Interviewer: The target is an LprI (lysozyme inhibitor) N-terminal domain-containing protein from Photobacterium: MKGFSCFGLLFLVAACTSQDNIGDVANQKAQYVNGECYHTGAMQSLTASFDQYMDERNSELKSLQPELSAENYEQLDYALKHFVNYWHQLEQERNQACELHATCQFVWLKSPDLQRDNDFCDGTDFEYSVSRAKLINFFNDIERLQLEKAVP

The starting binder is a 94-residue minibinder: SIEEIREEVEDLVEEFLDLIKKIKSGTASDEEILKMQKKIFEKAMDAFAKALKEDGDDDDDDDDDDDDLDSLIALLAFLALLLLEIGRKLMKKQ

This is the structural model for those sequences.
């Protein structure tokens, strides 16, 4: 079982015994990645607001069940679950790509002489850009349809 | 096809936005708005059913096409939910 032992912070099999320098760098890396990718106030607030909105929609659908055909109810129930799962999937993909991107930035900051190996980091920049665009575009589509802030 | 579904989604979004304009302008009665809402909702559910058929096709397991179709399905679901919210608010006025 290789789950969450001290090797869960392996940083490419660095031994747990070398903690003075490696532990400090690992902590700095974790703090940098968390700061770049997980602004717990902003992203958690957005996710919580979305989840609450969707919970309310699900309750409304259940209350409308006697007024809907069985087919329409089943399709809308699937649609609500699909919508929530898709949002969380986009959020998870963005978070994972952000972690790789931020890790690359941190390594570059600590070892500027490695800048020429930026082909890997250019790839992580692209993947983060794509994942972020998917999330933003999905959110913008929602805003276009919802309330006065949506642009017709 | 996915392109056909995309065109239907774009048309439905336009019809929805026209409904919103009528609601905000106050030029339409609640009865007229509810009739429009029901018509758009039925169209959205028909497009959703078509989209689910495309999603269930094994031979179209291309990652790029799956992302586009997933996005369209999600948008149709959101549109249907917004239409239900409008209909429910109109019925609560009664």
């Amino acid at each position: 079982m290789k789950g969450f032992s001290c090797f869960g912070l392996l940083f490419l099999v660095a031994a747990c015994t070398s903690q003075d320098n490696i532990g400090d760098v690992a902590n700095q890396k974790a703090q940098y990645v968390n700061g770049e990718c997980y602004h717990t106030g902003a992203m958690q607030s957005l996710t919580a607001s979305f989840d609450q909105y969707m919970d309310e929609r699900n309750s409304e659908l259940k209350s409308l069940q006697p007024e809907l055909s069985a087919e329409n109810y089943e399709q809308l129930d699937y649609a609500l679950k699909h919508f929530v799962n898709y949002w969380h999937q986009l959020e998870q993909e963005r978070n994972q790509a952000c972690e790789l991107h931020a890790t690359c930035q941190f390594v570059w900051l600590k070892s500027p002489d490695l800048q020429r190996d930026n082909d890997f980091c250019d790839g992580t920049d692209f993947e983060y850009s794509v994942s972020r665009a998917k999330l933003i575009n999905f959110f913008n589509d929602i805003e276009r349809l919802q309330l006065e802030k949506a642009v017709p | 096809s996915i392109e056909e579904i995309r065109e239907e989604v774009e048309d439905l979004v336009e019809e929805f936005l026209d409904l919103i304009k009528k609601i905000k302008s106050g030029t339409a009665s609640d009865e007229e708005i509810l009739k429009m809402q029901k018509k758009i909702f039925e169209k959205a559910m028909d497009a959703f059913a078509k989209a689910l058929k495309e999603d269930g096709d094994d031979d179209d397991d291309d990652d790029d096409d799956d992302d586009d179709l997933d996005s369209l399905i999600a948008l149709l679901a959101f549109l249907a939910l917004l239409l239900l919210e409008i209909g429910r608010k109109l019925m609560k006025k009664q």

Where do they meet?

Designer: The binder's three helices cover a largely helical target surface. Hydrophobic target residues, including Leu76, Phe83 and Leu145, lie among charged ones such as Glu60, Lys134 and Glu148. Every structure and outcome here is a computed prediction, not a measurement.

Interviewer: The starting binder is our reference. Is changing its leucine 17 to phenylalanine, phenylalanine 48 to glutamine and leucine 79 to glutamine deleterious?

Designer: Yes, it is predicted to be. No reliable bound structure emerges. Leu17 grazes the target's Arg144, Phe48 meets its Gln75, Tyr78 and Ala79, and Leu79 its Leu145. Polar glutamines may suit those last two patches poorly.

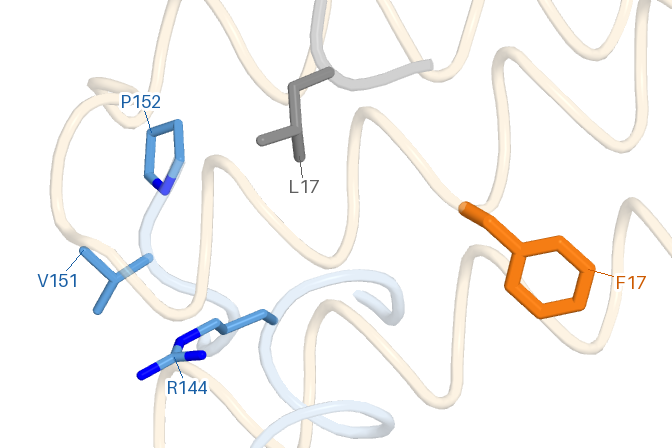
Leucine 17 to phenylalanine, overlaid on the earlier pose, with the old side chain gray, the new orange, and target Arg144, Val151 and Pro152 blue. Here and below, any dashes link polar atoms that lie close in one sampled model; a bond that most other predictions lack is treated as absent in the text.

Interviewer: Is alanine 49 to leucine with leucine 82 to phenylalanine an upgrade?

Designer: No, a predicted downgrade. Ala49 skims the target's Gln75 and Leu82 rests against its Leu145. Both side chains grow, so crowding is possible, but the variant's placement is uncertain.

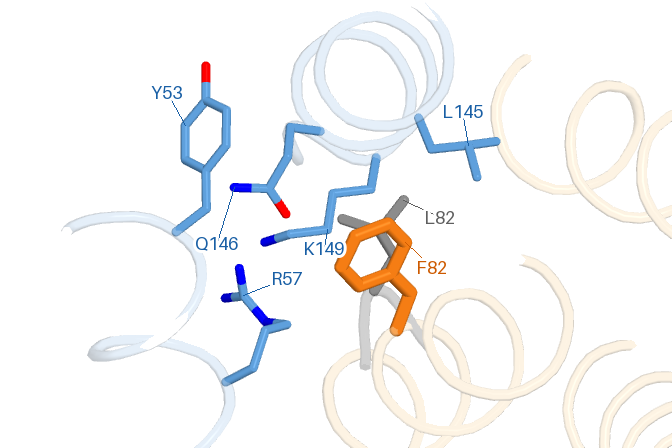
Leucine 82 to phenylalanine, near target Leu145 and Gln146.

Interviewer: With methionine 45 to isoleucine and isoleucine 73 to phenylalanine, how would the binder fare?

Designer: Likely worse than the reference. Met45 lies against the target's Gln75 and Leu76, and Ile73 against its His82. The replacements stay hydrophobic, so shape may matter, though there is no dependable pose to inspect.

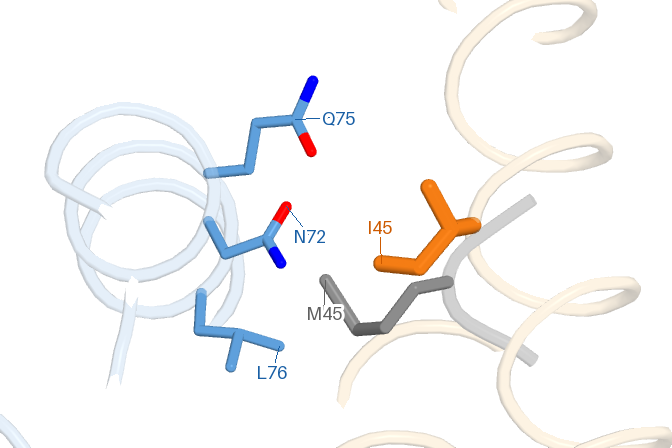
Methionine 45 to isoleucine, near target Gln75 and Leu76.

Interviewer: Does methionine 45 to histidine with alanine 80 to methionine reduce affinity?

Designer: Yes, in the prediction, and the docking becomes unclear. Histidine brings polarity to the target's Leu76, while methionine adds bulk where Ala80 only brushes that same leucine. Either could be responsible.

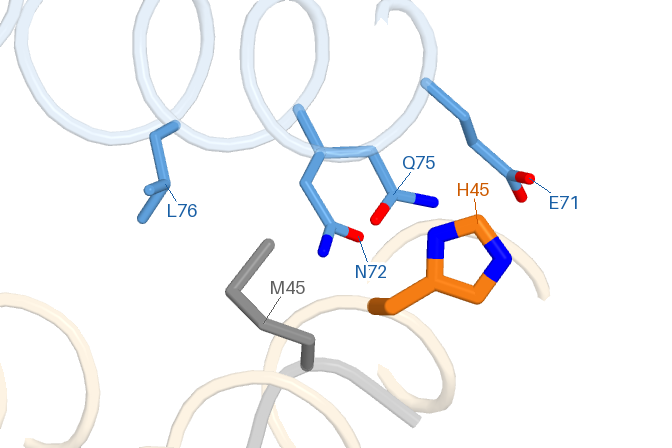
Methionine 45 to histidine, overlaid on the earlier pose near target Gln75 and Leu76.

Interviewer: Is lysine 24 to phenylalanine with leucine 84 to alanine an upgrade or a downgrade?

Designer: A predicted downgrade, without a trustworthy pose. Phenylalanine removes a positive charge beside the target's Glu148, and alanine is probably too short to reach its Leu64 and Leu76 as Leu84 does.

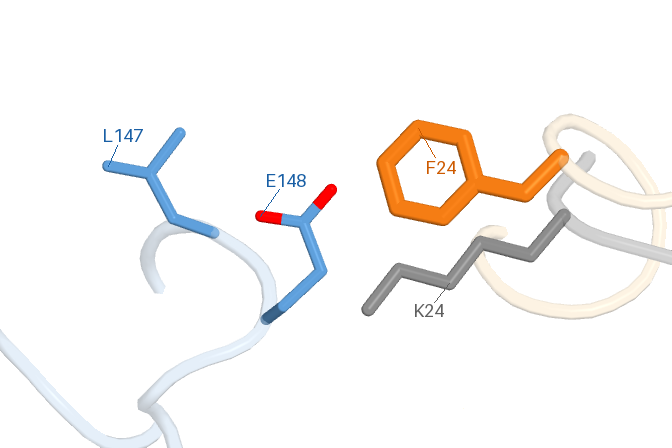
Lysine 24 to phenylalanine, overlaid on the earlier pose near target Leu147 and Glu148.

Interviewer: Does lysine 24 to arginine alone make a stronger or weaker binder?

Designer: Stronger, as modelled. Lysine merely touches the target's Glu148, whereas arginine forms a salt bridge with it. That apparently outweighs binder Leu79 losing contact with target Leu145. This becomes the reference.

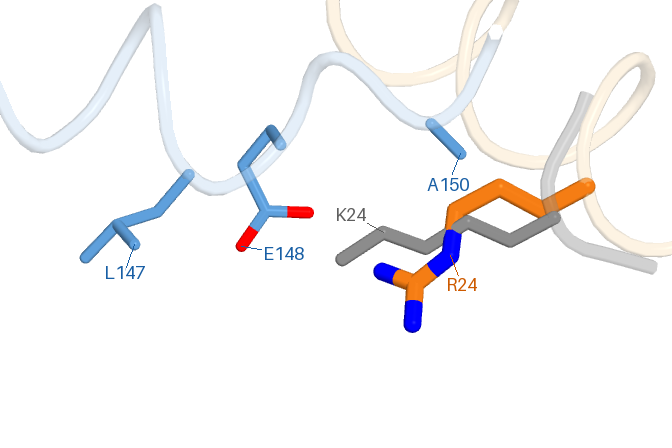
Lysine 24 to arginine, beside target Glu148.

Interviewer: Is combining arginine 24 to tryptophan, phenylalanine 41 to leucine and lysine 89 to tryptophan deleterious?

Designer: Severely, by prediction, with no credible pose. Tryptophan cannot keep the bridge to target Glu148. The variant also disturbs Lys89, which contacts the target's Val151 and Pro152 backbone, and Phe41, which grazes its Asn72.

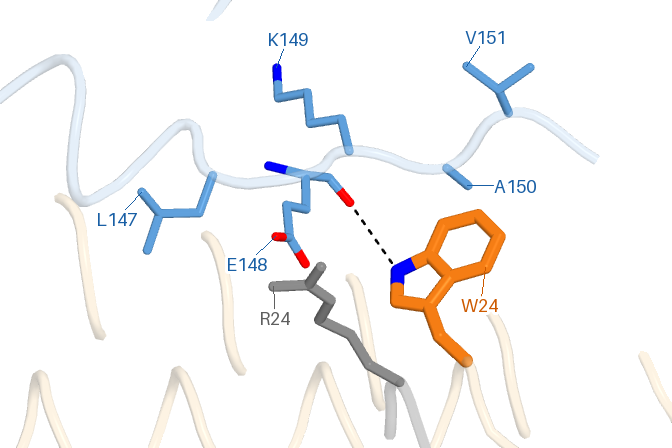
Arginine 24 to tryptophan, near target Glu148 and Lys149.

Interviewer: Is glutamate 85 to leucine an upgrade?

Designer: No, a large predicted downgrade. Glu85 sits near the target's like-charged Glu60 but forms a salt bridge with its Lys149. Losing that bridge may be what leaves this variant without a settled pose.

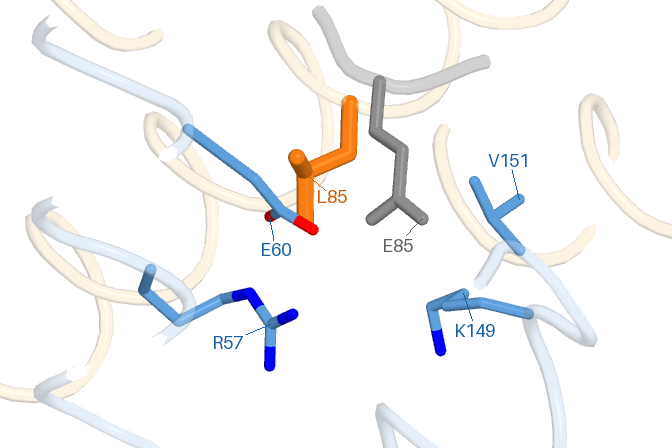
Glutamate 85 to leucine, near target Glu60 and Lys149.

Interviewer: How would arginine 24 to proline with leucine 75 to isoleucine fare?

Designer: Likely far worse than the reference, and its position is unresolved. Proline gives up the bridge to target Glu148 and tends to break helices. Leu75 only brushes the target's Phe138 and Asp141, though its replacement could contribute.

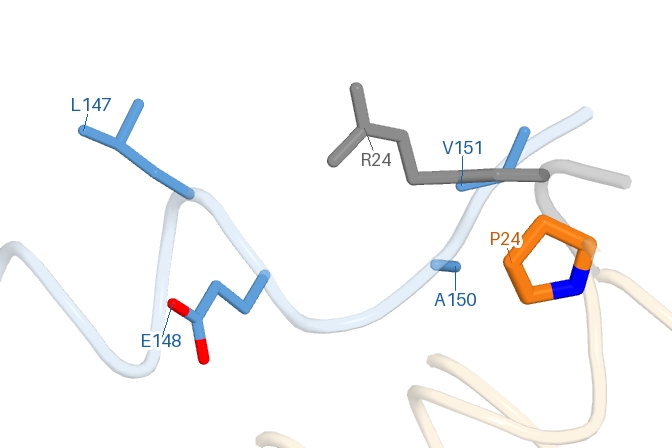
Arginine 24 to proline, near target Leu147 and Glu148.

Interviewer: Do isoleucine 20 to arginine, arginine 24 to lysine and glutamate 85 to leucine together reduce affinity?

Designer: Yes, computed affinity falls. Ile20 touches the target's Glu148 and Lys149; Arg20 keeps only Glu148. Lys24 finds no lasting partner, and Leu85 leans on target Glu60. Losing the salt bridges at both 24 and 85 is a plausible cause.

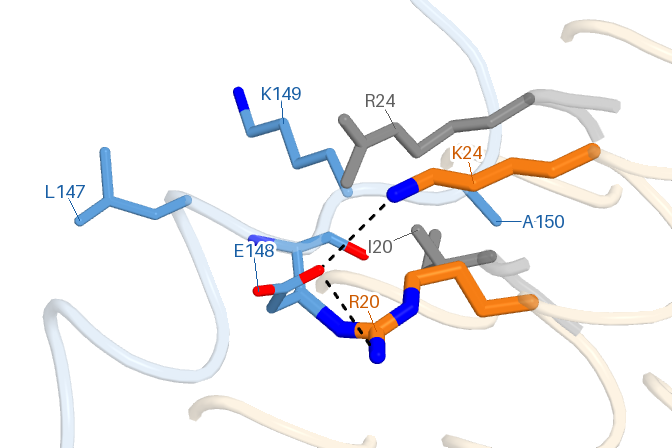
Isoleucine 20 to arginine and arginine 24 to lysine, near target Glu148 and Lys149.

Interviewer: Is aspartate 65 to glutamate an upgrade or a downgrade?

Designer: A large predicted downgrade, with no convincing pose. Asp65 has no consistent target partner and the charge is unchanged, so the contacts don't explain it.

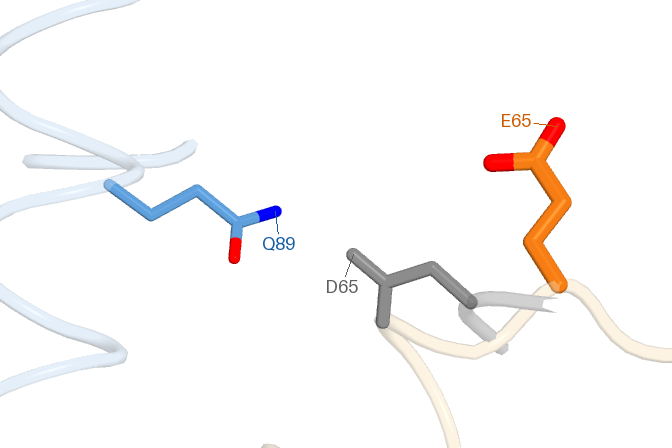
Aspartate 65 to glutamate, overlaid on the earlier pose near target Gln89.

Interviewer: Is arginine 24 to lysine with phenylalanine 78 to methionine stronger or weaker?

Designer: Much weaker, the prediction says, and the binder cannot be placed reliably. Phe78 nestles among the target's Tyr53, Phe83, Ile142 and Leu145. Flexible methionine may fill that pocket poorly, but the arginine bridging target Glu148 changes too.

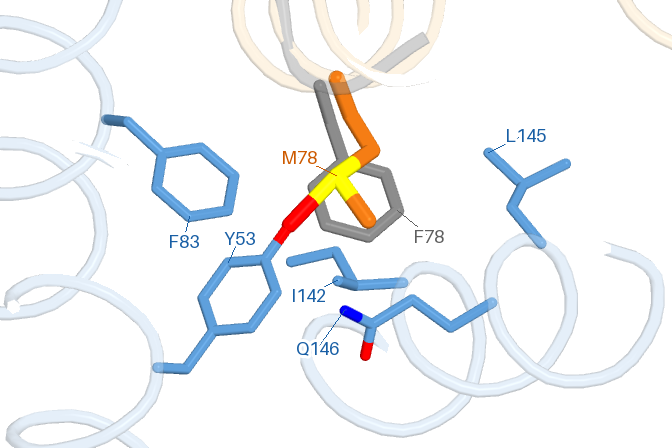
Phenylalanine 78 to methionine, among target Tyr53, Phe83, Ile142 and Leu145.

Interviewer: Is combining leucine 52 to arginine, isoleucine 73 to methionine and glutamate 85 to leucine deleterious?

Designer: No, it is predicted to be advantageous, and becomes the reference. Arg52 keeps leucine's contact with target Tyr78, adding a salt bridge to Glu74 and a hydrogen bond to Gln75 there. Met73 still touches target His82. Leu85 trades glutamate's charge interactions for contact with target Arg57. Since Leu85 alone fares badly, its companions may compensate, though neither is isolated.

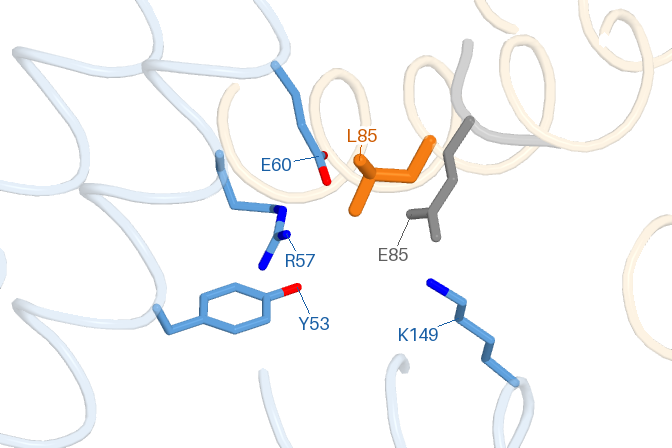
Glutamate 85 to leucine, near target Arg57, Glu60 and Lys149.

Interviewer: Is isoleucine 20 to lysine an upgrade?

Designer: Yes, a predicted upgrade, and the new reference. Isoleucine lies against the target's Glu148 and Lys149; lysine instead hydrogen-bonds to its Gln146 backbone. Exposed carbonyls suit an amino group, which may explain the gain even as binder Arg52 loses its bond to target Gln75.

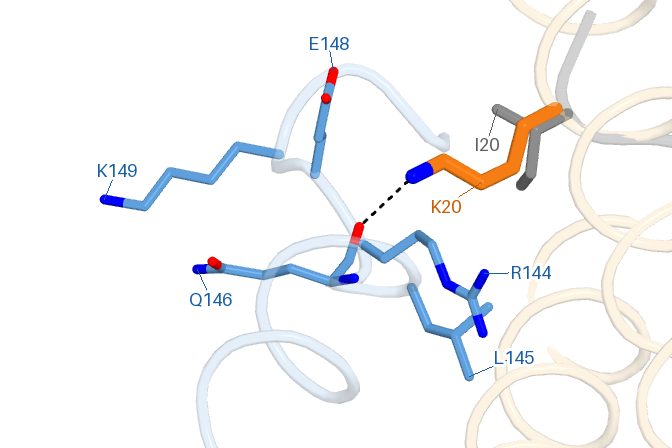
Isoleucine 20 to lysine, near target Arg144, Leu145 and Gln146.

Interviewer: How would arginine 24 to lysine with leucine 81 to isoleucine fare?

Designer: Likely better than the reference, so both are kept. Lysine now maintains the salt bridge to target Glu148. Ile81 retains leucine's contacts with the target's Met54, Arg57 and Leu80 and adds its Phe83, while binder Leu17 reaches target Leu145. Snugger packing may help, but the substitutions share the credit.

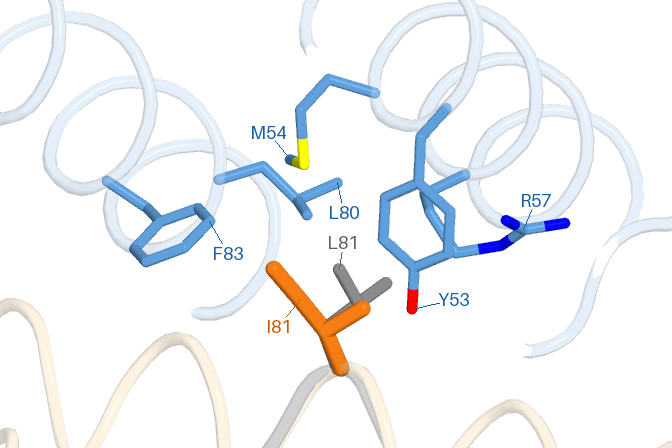
Leucine 81 to isoleucine, with the old binder overlaid on the new pose, near target Met54, Arg57, Leu80 and Phe83.

Interviewer: Does serine 71 to tyrosine with leucine 79 to methionine reduce affinity?

Designer: No, predicted affinity stays about level, and the reference stands. Tyr71 keeps serine's contact with the target's Tyr86, reaches its Phe138 and hydrogen-bonds to its Asp141. Met79 still meets target Leu145. Losses may offset the gains: binder Leu17 leaves target Leu145, and binder Leu85 leaves target Leu147.

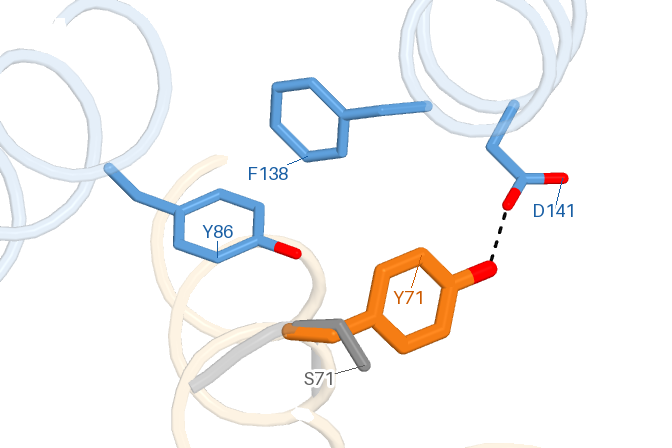
Serine 71 to tyrosine, near target Tyr86, Phe138 and Asp141.

Interviewer: Is arginine 52 to tryptophan an upgrade or a downgrade?

Designer: A predicted downgrade. Tryptophan touches the target's Gln75 and Tyr78 but loses the salt bridge to its Glu74. The binder also shifts, and its Lys20 loses a hydrogen bond to the target's Arg144 backbone. Bulk seems a poor exchange for charge here.

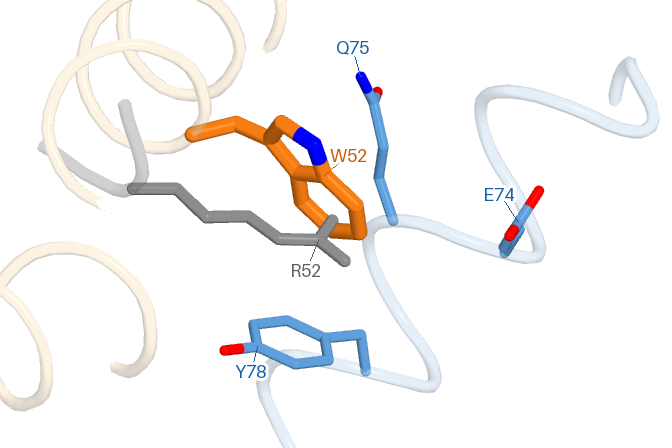
Arginine 52 to tryptophan, near target Glu74, Gln75 and Tyr78.

Interviewer: Is leucine 85 to glutamate stronger or weaker?

Designer: Neither; it is predicted to be about on par, so leucine stays. Leu85 now touches the target's Asp20 and Leu147. Glutamate keeps Leu147 and hydrogen-bonds to target Tyr53, but brings like charge near that aspartate. Its earlier bridge to target Lys149 does not return, suggesting that this position's needs depend on its surroundings.

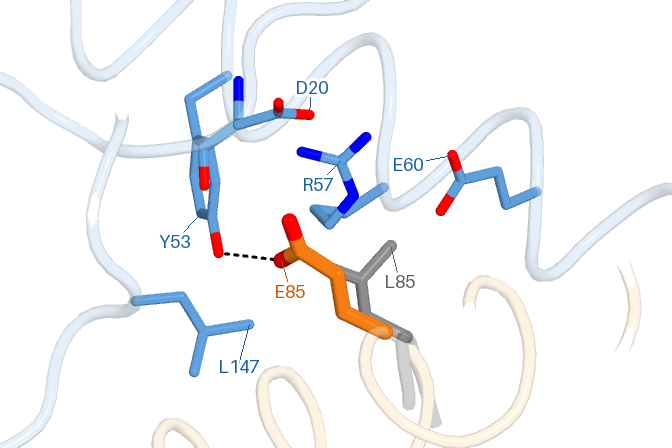
Leucine 85 to glutamate, near target Asp20, Tyr53 and Leu147.

Interviewer: Which design is best overall?

Designer: The current reference, predicted to bind far better than the start, through a confidently modelled interface: SIEEIREEVEDLVEEFLDLKKKIKSGTASDEEILKMQKKIFEKAMDAFAKARKEDGDDDDDDDDDDDDLDSLMALLAFLAILLLLIGRKLMKKQ

It carries Lys20, Arg52, Met73, Ile81 and Leu85, with Lys24 restored.

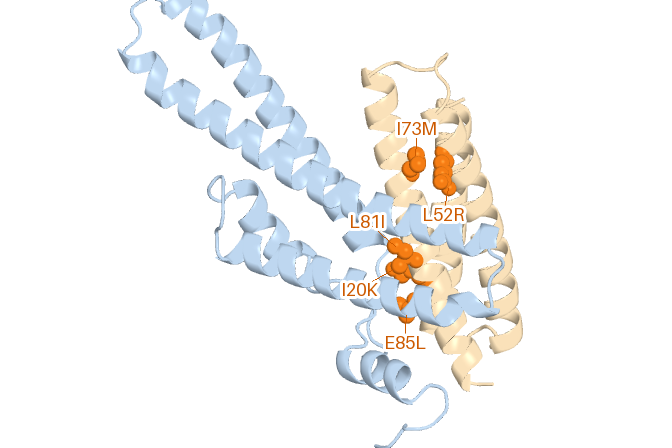
The final complex, target pale blue and binder pale orange, with side chains that differ from the start as orange spheres.

Interviewer: What does this target want from a binder?

Designer: The predictions favor a hydrophobic center: binder Phe78 and Ile81 around target Phe83, Phe16 and leucines 17, 79 and 82 against target Leu145, and Phe41, Met45 and Phe48 along the target's Gln75 to Ala79 stretch.

Around it, they favor positive side chains: Lys20 for the backbone of target residues 144 to 146, lysine or arginine at 24 for target Glu148, and Arg52 for target Glu74. Binder Asp67 and Lys89 also pair with target Lys134 and Asp20, respectively. Position 85 accepts leucine or glutamate in the final setting.

They disfavor tryptophan at 52 and, for unclear reasons, glutamate at 65. More tentatively, since these come in combinations, they argue against aromatics or proline at 24, and against shrinking the hydrophobic contacts or making them polar.